Changing a nanobody's interface with the GTP-binding protein EngB

The target was the probable GTP-binding protein EngB from Mesoaciditogaceae: MVSMMFVKKVELDVDAHRPEAFPEPLEGEIIFAGRSNVGKSSLLNAVFGKEMARTSSEPGKTRSLLFFKVNDLYYFIDFPGYGYAKTSKVERMKWQSLIDAYFSAKRQINAIVLLIDSRIPDQRSDLEAFDFFKNMGDVLLVLTKTDKLKNAEIEKKIKIVEKDFWGARKILPVSVLRKDGLKDLDGALEEFLKS

The starting binder was a nanobody (VHH) of 114 residues: DVQLQESGGGLVQAGGSLRLSCAASGSTDNLIAMGWWRQAPGKEREFVARIINLGNIKLADSVKGRFTISIDSAENTLALQMNRLKPEDTAVYYCFAATWTVYWGQGTQVTVSS

Predicted complex (target, then binder):
Amino acid sequence: MVSMMFVKKVELDVDAHRPEAFPEPLEGEIIFAGRSNVGKSSLLNAVFGKEMARTSSEPGKTRSLLFFKVNDLYYFIDFPGYGYAKTSKVERMKWQSLIDAYFSAKRQINAIVLLIDSRIPDQRSDLEAFDFFKNMGDVLLVLTKTDKLKNAEIEKKIKIVEKDFWGARKILPVSVLRKDGLKDLDGALEEFLKS
Amino acid sequence: DVQLQESGGGLVQAGGSLRLSCAASGSTDNLIAMGWWRQAPGKEREFVARIINLGNIKLADSVKGRFTISIDSAENTLALQMNRLKPEDTAVYYCFAATWTVYWGQGTQVTVSS
Repeated sequence: MVSMMFVKKVELDVDAHRPEAFPEPLEGEIIFAGRSNVGKSSLLNAVFGKEMARTSSEPGKTRSLLFFKVNDLYYFIDFPGYGYAKTSKVERMKWQSLIDAYFSAKRQINAIVLLIDSRIPDQRSDLEAFDFFKNMGDVLLVLTKTDKLKNAEIEKKIKIVEKDFWGARKILPVSVLRKDGLKDLDGALEEFLKS
Repeated sequence: DVQLQESGGGLVQAGGSLRLSCAASGSTDNLIAMGWWRQAPGKEREFVARIINLGNIKLADSVKGRFTISIDSAENTLALQMNRLKPEDTAVYYCFAATWTVYWGQGTQVTVSS
């Protein structure tokens, strides 16, 4: 038994390009969101313990919600990345419409995992996304790519993030490459689903 | 742009009630959520309640059973009914309204005397 991993079973259940494709709710849901190229797919694969989420090289091309069924009881939902500069106004509106439809549905949102690049934690698009998400549900901030920072720098970035992202329920530094912080992330995900 | 006007704050004795209102005007067609945060002196702003569309309600644990949130979608007017008020509820209450952009009101003071 791998007691350190919450996710025992995962499958891609639905790739929803429109609200009519959203699956019926399960016991709880966790959203994963972040800027394009923040490392969201790599983080999800680490949480799943296998390669399920695609690491696409073409940001902004796919506008869908990926519903991963976890342990037959929960959805982990991979939101499309935001903040891609070459995205047209029309594509941004489609993205926003799909996200609005998700939140307008009657779903139990246990947590919103918002990924922030630890090296640039105060980008305008991240602050705007955080302001929106914190009003929809409980936000867990995950600082990614911490392998590029010394430990003292990580602690300083956390203090900055605590100030700028007030209202976050928790802030976790993570490095998928070094496998740092993944145990804490796994525990936090389980805790949000229990509440 | 959306403009928010809060009203209904004031001074009340512990155990009493107040009803806050927040009227939204301007470009309100795409609003999906409205709600309240509050800030006590010397403390960080904290979540109180929000409603998404007409029925998806979340309340902070500290106010469940005492506060009720509702919205009149025809008027774009948000209400927070606050019952059995405690001195710990003393704060400036800020209304918000959300599309992807979040709009904030200026706040209304609620003071609960012991």

Residues are numbered sequentially along each chain, without an antibody numbering scheme. All structures and all shifts in binding were predicted, and none was measured.

The site was largely helical, with loops beside it. The nanobody's binding loops, CDR1 to CDR3, gathered around target F132, N135 and M136 and reached another helical stretch running from W95 to S104. Its framework also took part, with W37, R45 and W104 resting against target W166. Each mutant was built on, and compared with, the best design so far, called the baseline.

The first mutant carried I32H in CDR1, where the isoleucine lay against target D100 and F132. Applied to this binder, the change was predicted to be highly detrimental to binding. Histidine kept both neighbors and added a hydrogen bond to D100. That bond probably could not repay the cost of partly burying a polar ring beside a phenylalanine.

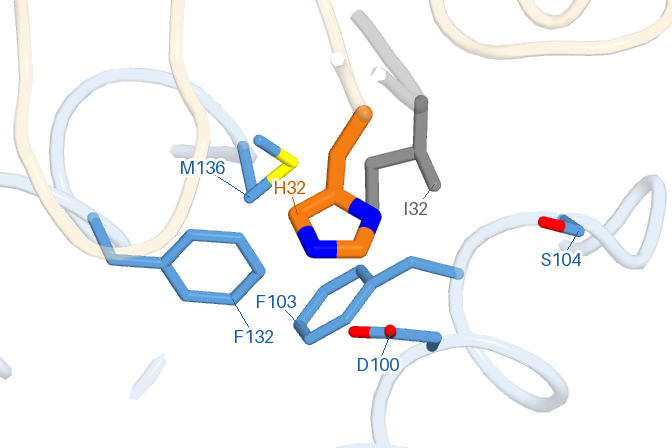
I32H is shown with the old side chain in gray, the new one in orange and target D100, F103, S104, F132 and M136 in blue. These views use one predicted model apiece and draw its polar contacts as dashes; a bond that most other predictions lack is treated as absent in the text.

I32S put a small hydroxyl side chain in place of the same isoleucine, next to target D100 and F132. In the computational screen, it was predicted to weaken binding. Serine also formed a hydrogen bond to D100, but it no longer reached F132, and some framework contacts fell away. Together, these mutants suggested that nonpolar packing mattered more here than a bond to the aspartate.

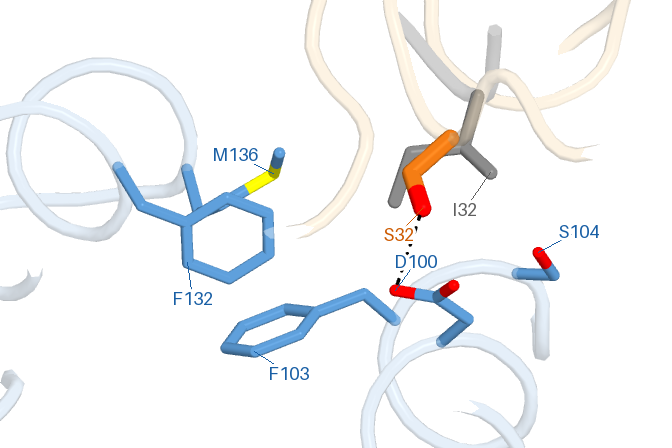
I32S is shown among target D100, F103, S104, F132 and M136.

N53Y changed a CDR2 asparagine that touched target S104 and formed a hydrogen bond with it. In the modelled complex, this was an affinity-reducing change. Tyrosine found no lasting contact with the target, so its large ring appeared to offer nothing in exchange for the lost interaction.

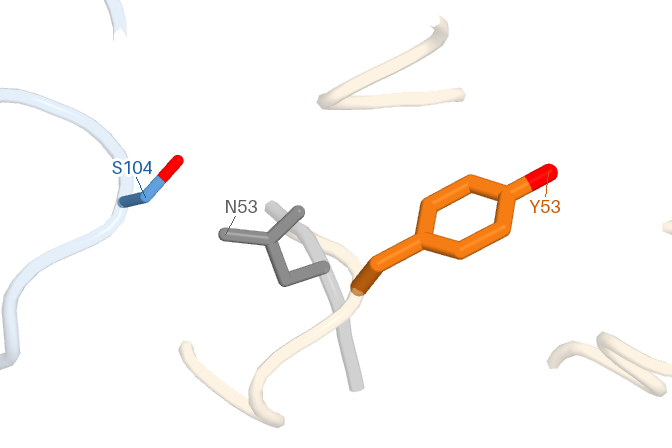
N53Y is shown beside target S104.

N53F replaced the same partner of target S104 with phenylalanine. It was predicted to be roughly neutral for binding, and the baseline was kept. This ring also made no steady contact, but binder I52 now met target F103, and binder N56 bonded to the backbone of target R107. Those gains may explain the difference from tyrosine, and the bond to S104 seemed dispensable.

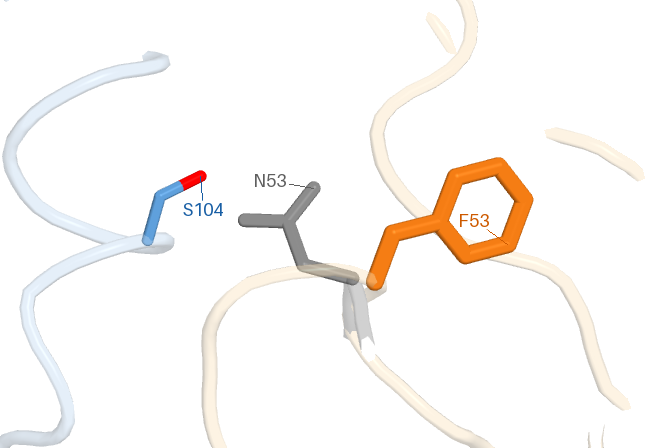
N53F is shown beside target S104.

F96M exchanged a CDR3 phenylalanine, which rested on target N135, for a flexible methionine. The screen predicted much weaker binding. Methionine still touched N135, but binder W37 and R45 lost their hold on target W166, although binder E44 now reached it. The ring may have been supporting the neighboring framework side chains as well as touching the target.

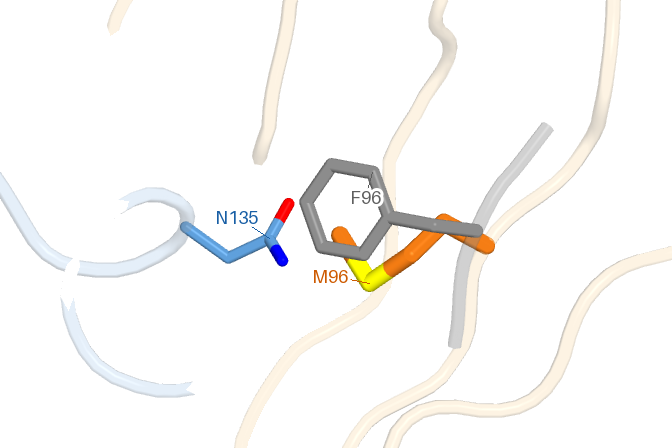
F96M is shown against target N135.

I32H/N53T/N56Y/K58G altered CDR1 and CDR2 together. In the baseline, I32 met target D100 and F132, N53 bonded to target S104, N56 grazed target F103 and A105 to R107, and K58 formed a salt bridge with target D138. The combination was computed to be strongly affinity-reducing. It gave no reliable binding pose from which to read contacts. I32H had been costly alone, but the effects of the other changes could not be separated.

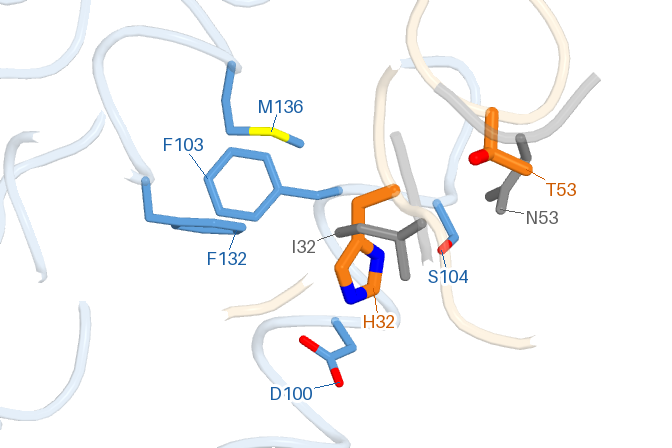
I32H and N53T are shown with target D100, F103, S104, F132 and M136.

The next mutant was R50V/I52K/K58N/W100Y. Binder R50 had bonded to the backbone of target N135 and M136, I52 had leaned on that methionine, and K58 had paired with target D138. Binder W100, in CDR3, had nestled among target W95, Q96, A129, F132 and F133. The set was predicted to be very detrimental to binding, and its placement on the target was uncertain. Losing backbone bonds, putting a charge near methionine and shrinking the tryptophan were all plausible causes.

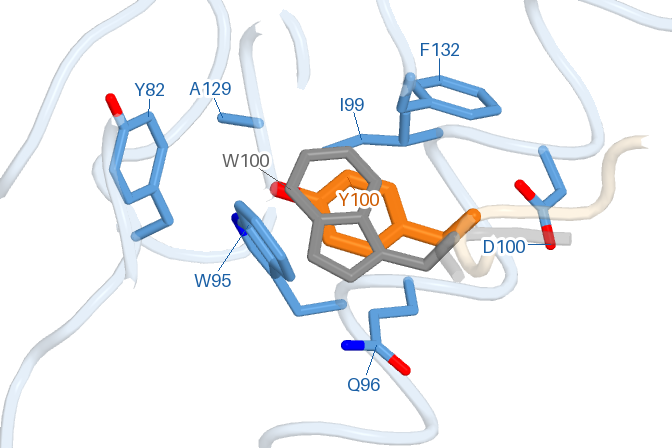
W100Y is shown among target residues including Y82, W95, Q96, A129 and F132.

R50P/N56Y/F96Y/V102Y changed the arginine that bonded to the target backbone, the lightly engaged N56, the ring on target N135, and a CDR3 valine lying against target D131 and F132. In the screen, it was predicted to weaken binding greatly. No dependable pose emerged. Proline cannot supply arginine's hydrogen bonds, and the tyrosines may have crowded the interface, but no one change could be blamed.

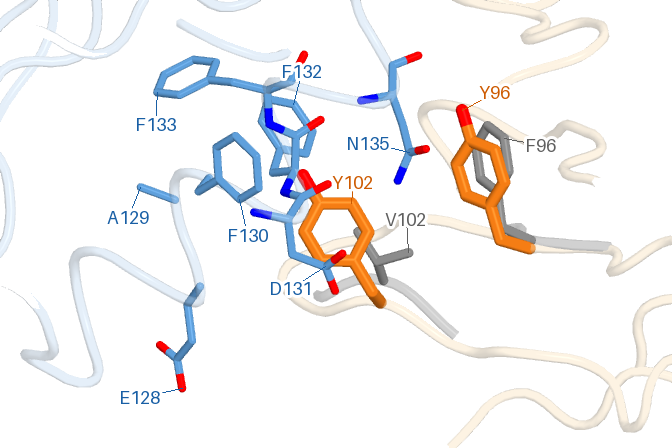
V102Y and F96Y are laid onto the earlier design's pose, near target residues including D131, F132 and N135.

T28V replaced a CDR1 threonine that had no steady contact with the target. In the modelled complex, it was about affinity-neutral and was not kept. Valine stayed clear of the target too, as might be expected for a swap between similar shapes outside the interface.

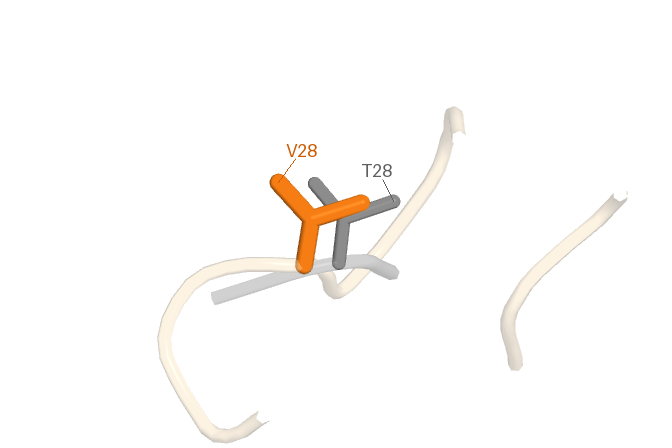
T28V is shown with no target residue close enough to be drawn.

I52V shortened the CDR2 isoleucine that leaned on target M136. Applied to this binder, it was predicted to be detrimental to binding. Valine touched target S104 instead, and although binder R50 now packed against the methionine, the salt bridge from binder K58 to target D138 disappeared. Removing one carbon may have changed how the loop settled.

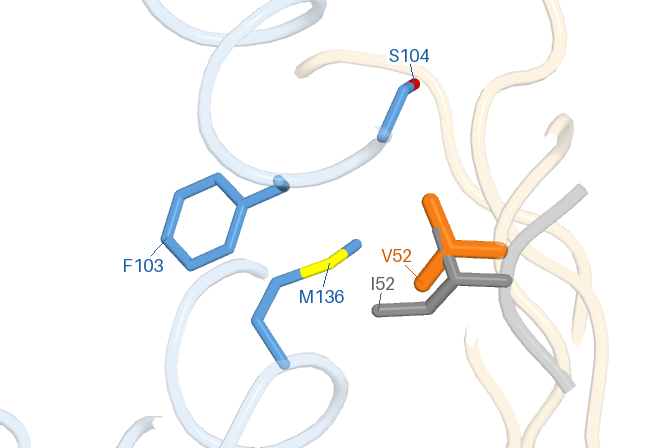
I52V is shown with target F103, S104 and M136.

F96L put a branched aliphatic side chain in place of the ring on target N135. The screen predicted a large loss of binding. Leucine kept that contact and binder E44 again reached target W166, but binder R45 and W104 came away from that tryptophan. Methionine and leucine had now both disturbed the framework contacts, suggesting that this position needed phenylalanine's flat shape and bulk as well as its hydrophobicity.

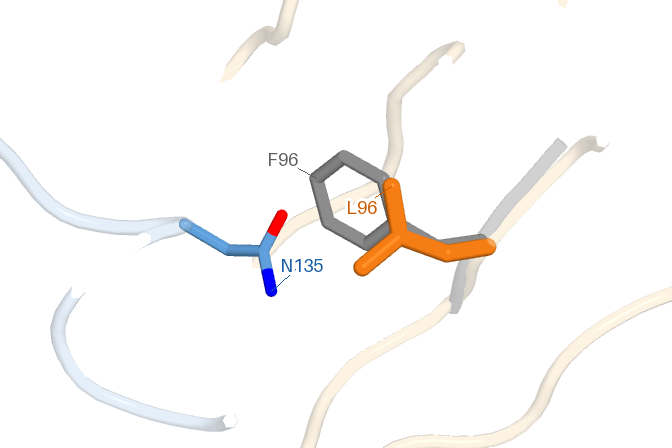
F96L is shown against target N135.

I32N/N53Y/K58Y/F96R replaced the binder's partners for target D100 and F132, for S104, for D138 and for N135, respectively. This mutant was computed to be sharply affinity-reducing, and it could not be placed reliably on the target. The result agreed with the earlier costs of polarity at binder position 32 and of removing the ring at 96, though it isolated neither.

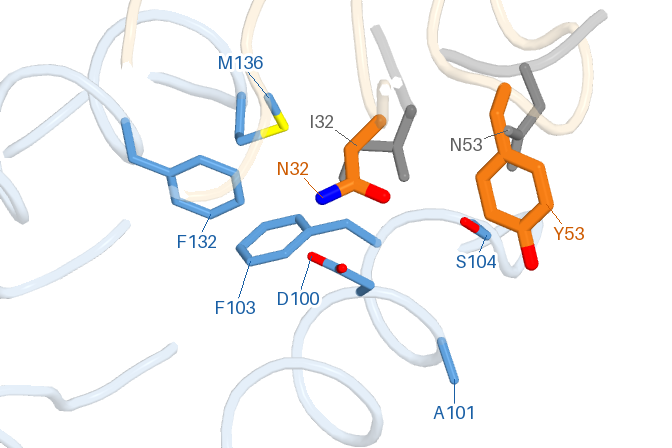
I32N and N53Y are laid onto the earlier design's pose, near target residues including D100, S104, F132 and M136.

I32L swapped the isoleucine against target D100 and F132 for its isomer. The change was predicted to be beneficial for binding, and this mutant became the baseline. Leucine kept both contacts and also reached target M136. Elsewhere, binder I52 gained target F103, binder N56 gained target K106, and binder W100 traded target Q96 for E128. Moving the branch one carbon outward probably fitted the nonpolar patch better, without the polarity of histidine or serine.

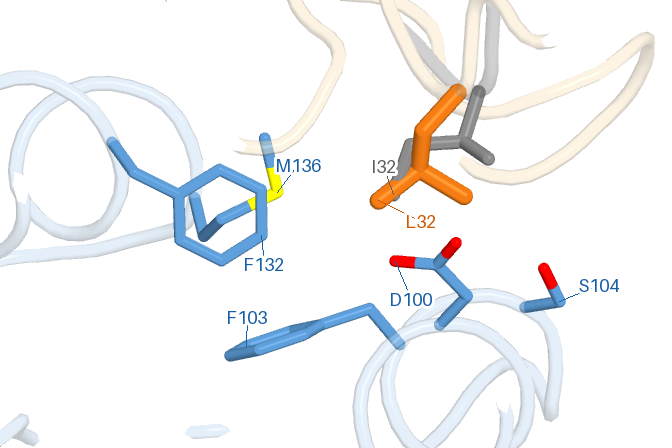
I32L is shown among target D100, F103, S104, F132 and M136.

D29S/N53G/G55D/T101P was made with L32 in place. Binder D29 had no steady partner, N53 bonded to target S104, and G55 and T101 only brushed target K106 and E128, respectively. In the screen, the set was predicted to leave binding essentially unchanged, and it was not carried forward. The new D55 formed a salt bridge with target K106, while G53 gave up the serine bond and binder I52 left target M136. Gains and losses may have cancelled.

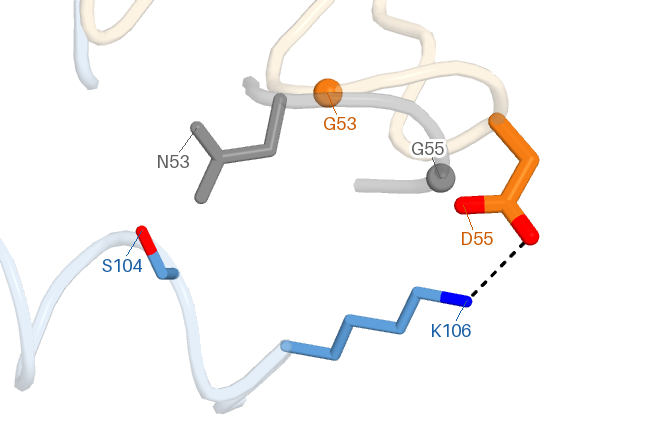
G55D and N53G are shown with target S104 and K106.

N53G/L54T/G55D/K58R lay wholly within CDR2. In the baseline, N53 bonded to target S104, L54 had no lasting contact, G55 skimmed target K106, and K58 by now only grazed target G137 and D138. In the modelled complex, the combination was affinity-enhancing, and it became the baseline. D55 again paired with target K106, while R58 lay against target G137 and formed a salt bridge with D138. Binder I52 shifted from target M136 to S104. Since N53G and G55D had also appeared in the preceding neutral mutant, arginine's long reach and broad charged group offered a likely explanation. However, L54T came with it and D29S and T101P were absent, so the credit belonged to the set.

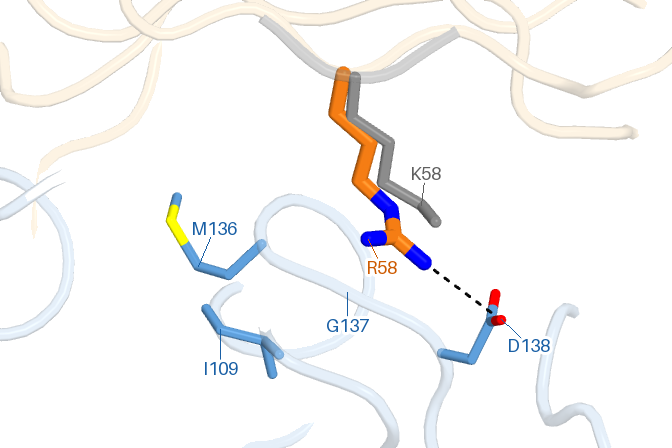
K58R is shown with target I109, M136, G137 and D138.

L32I/R50F/W100K/V102T was built on that baseline. L32 had touched target D100, F132 and M136, R50 had bonded to the target backbone, and V102 had met target D131 and F132. W100 had sat among target Y82, W95, A129, F132 and F133, with a hydrogen bond to E128. The changes were predicted to be severely detrimental to binding and left no trustworthy pose. A lysine in such aromatic surroundings and the loss of arginine's bonds were reasonable suspects, though neither was tested alone.

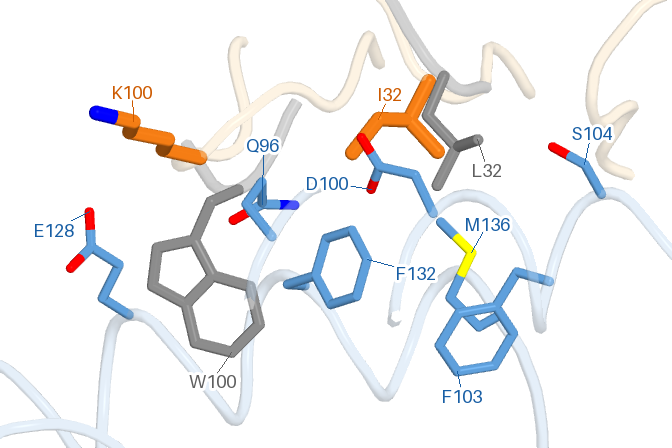
W100K and L32I are laid onto the earlier design's pose, near target residues including D100, E128, F132 and M136.

I52T/T54L/N56Y/W100F altered CDR2 and the same tryptophan. I52 had rested on target F103 and S104, T54 had no steady partner, and N56 had touched target K106 while bonding to the backbone of F103. The screen predicted far weaker binding, and the pose was too uncertain to interpret. Phenylalanine is smaller than tryptophan and cannot donate its hydrogen bond to target E128, but the CDR2 changes could have mattered as much.

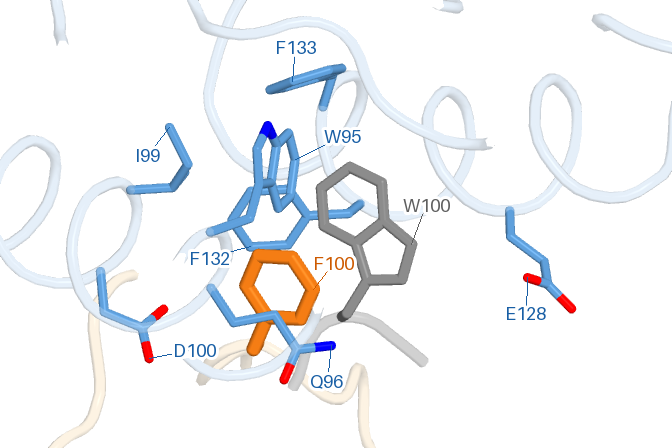
W100F is shown among target residues including W95, E128, F132 and F133.

The best design overall carried I32L/N53G/L54T/G55D/K58R and was predicted to bind far better than the starting nanobody. Its sequence was: DVQLQESGGGLVQAGGSLRLSCAASGSTDNLLAMGWWRQAPGKEREFVARIIGTDNIRLADSVKGRFTISIDSAENTLALQMNRLKPEDTAVYYCFAATWTVYWGQGTQVTVSS

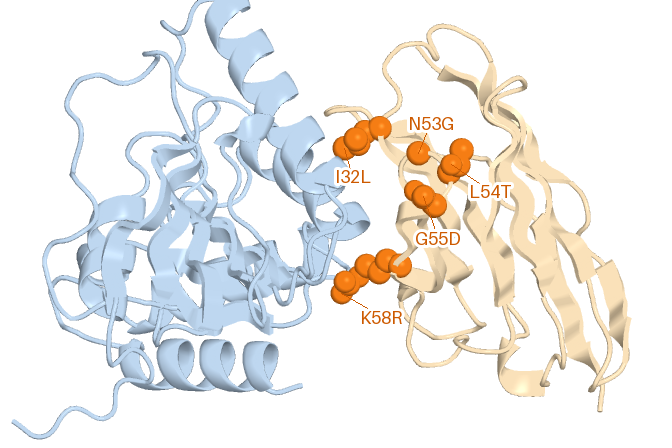
The final complex is shown with the target in pale blue, the binder in pale orange and the side chains that differ from the start as orange spheres.

For this target, the predictions favored a closely fitted nonpolar center with complementary charges at its edge. Binder position 32 did best with leucine against target F132 and M136, position 96 preferred phenylalanine to methionine or leucine, and position 52 preferred isoleucine to valine. In CDR2, the favored set placed an aspartate at 55 opposite target K106 and an arginine at 58 opposite target D138, and it managed without a side chain at 53.

The favored designs also kept binder W100 among the target's aromatic residues, R50 on the backbone of target N135 and M136, V102 against target D131 and F132, and framework W37, R45 and W104 around target W166. Support for those choices was less direct, since the first three were changed only in combinations and the framework residues not at all. The predictions argued against polar side chains at binder position 32, even ones that gained a hydrogen bond, against removing the ring at 96, and against replacing several central contacts at once.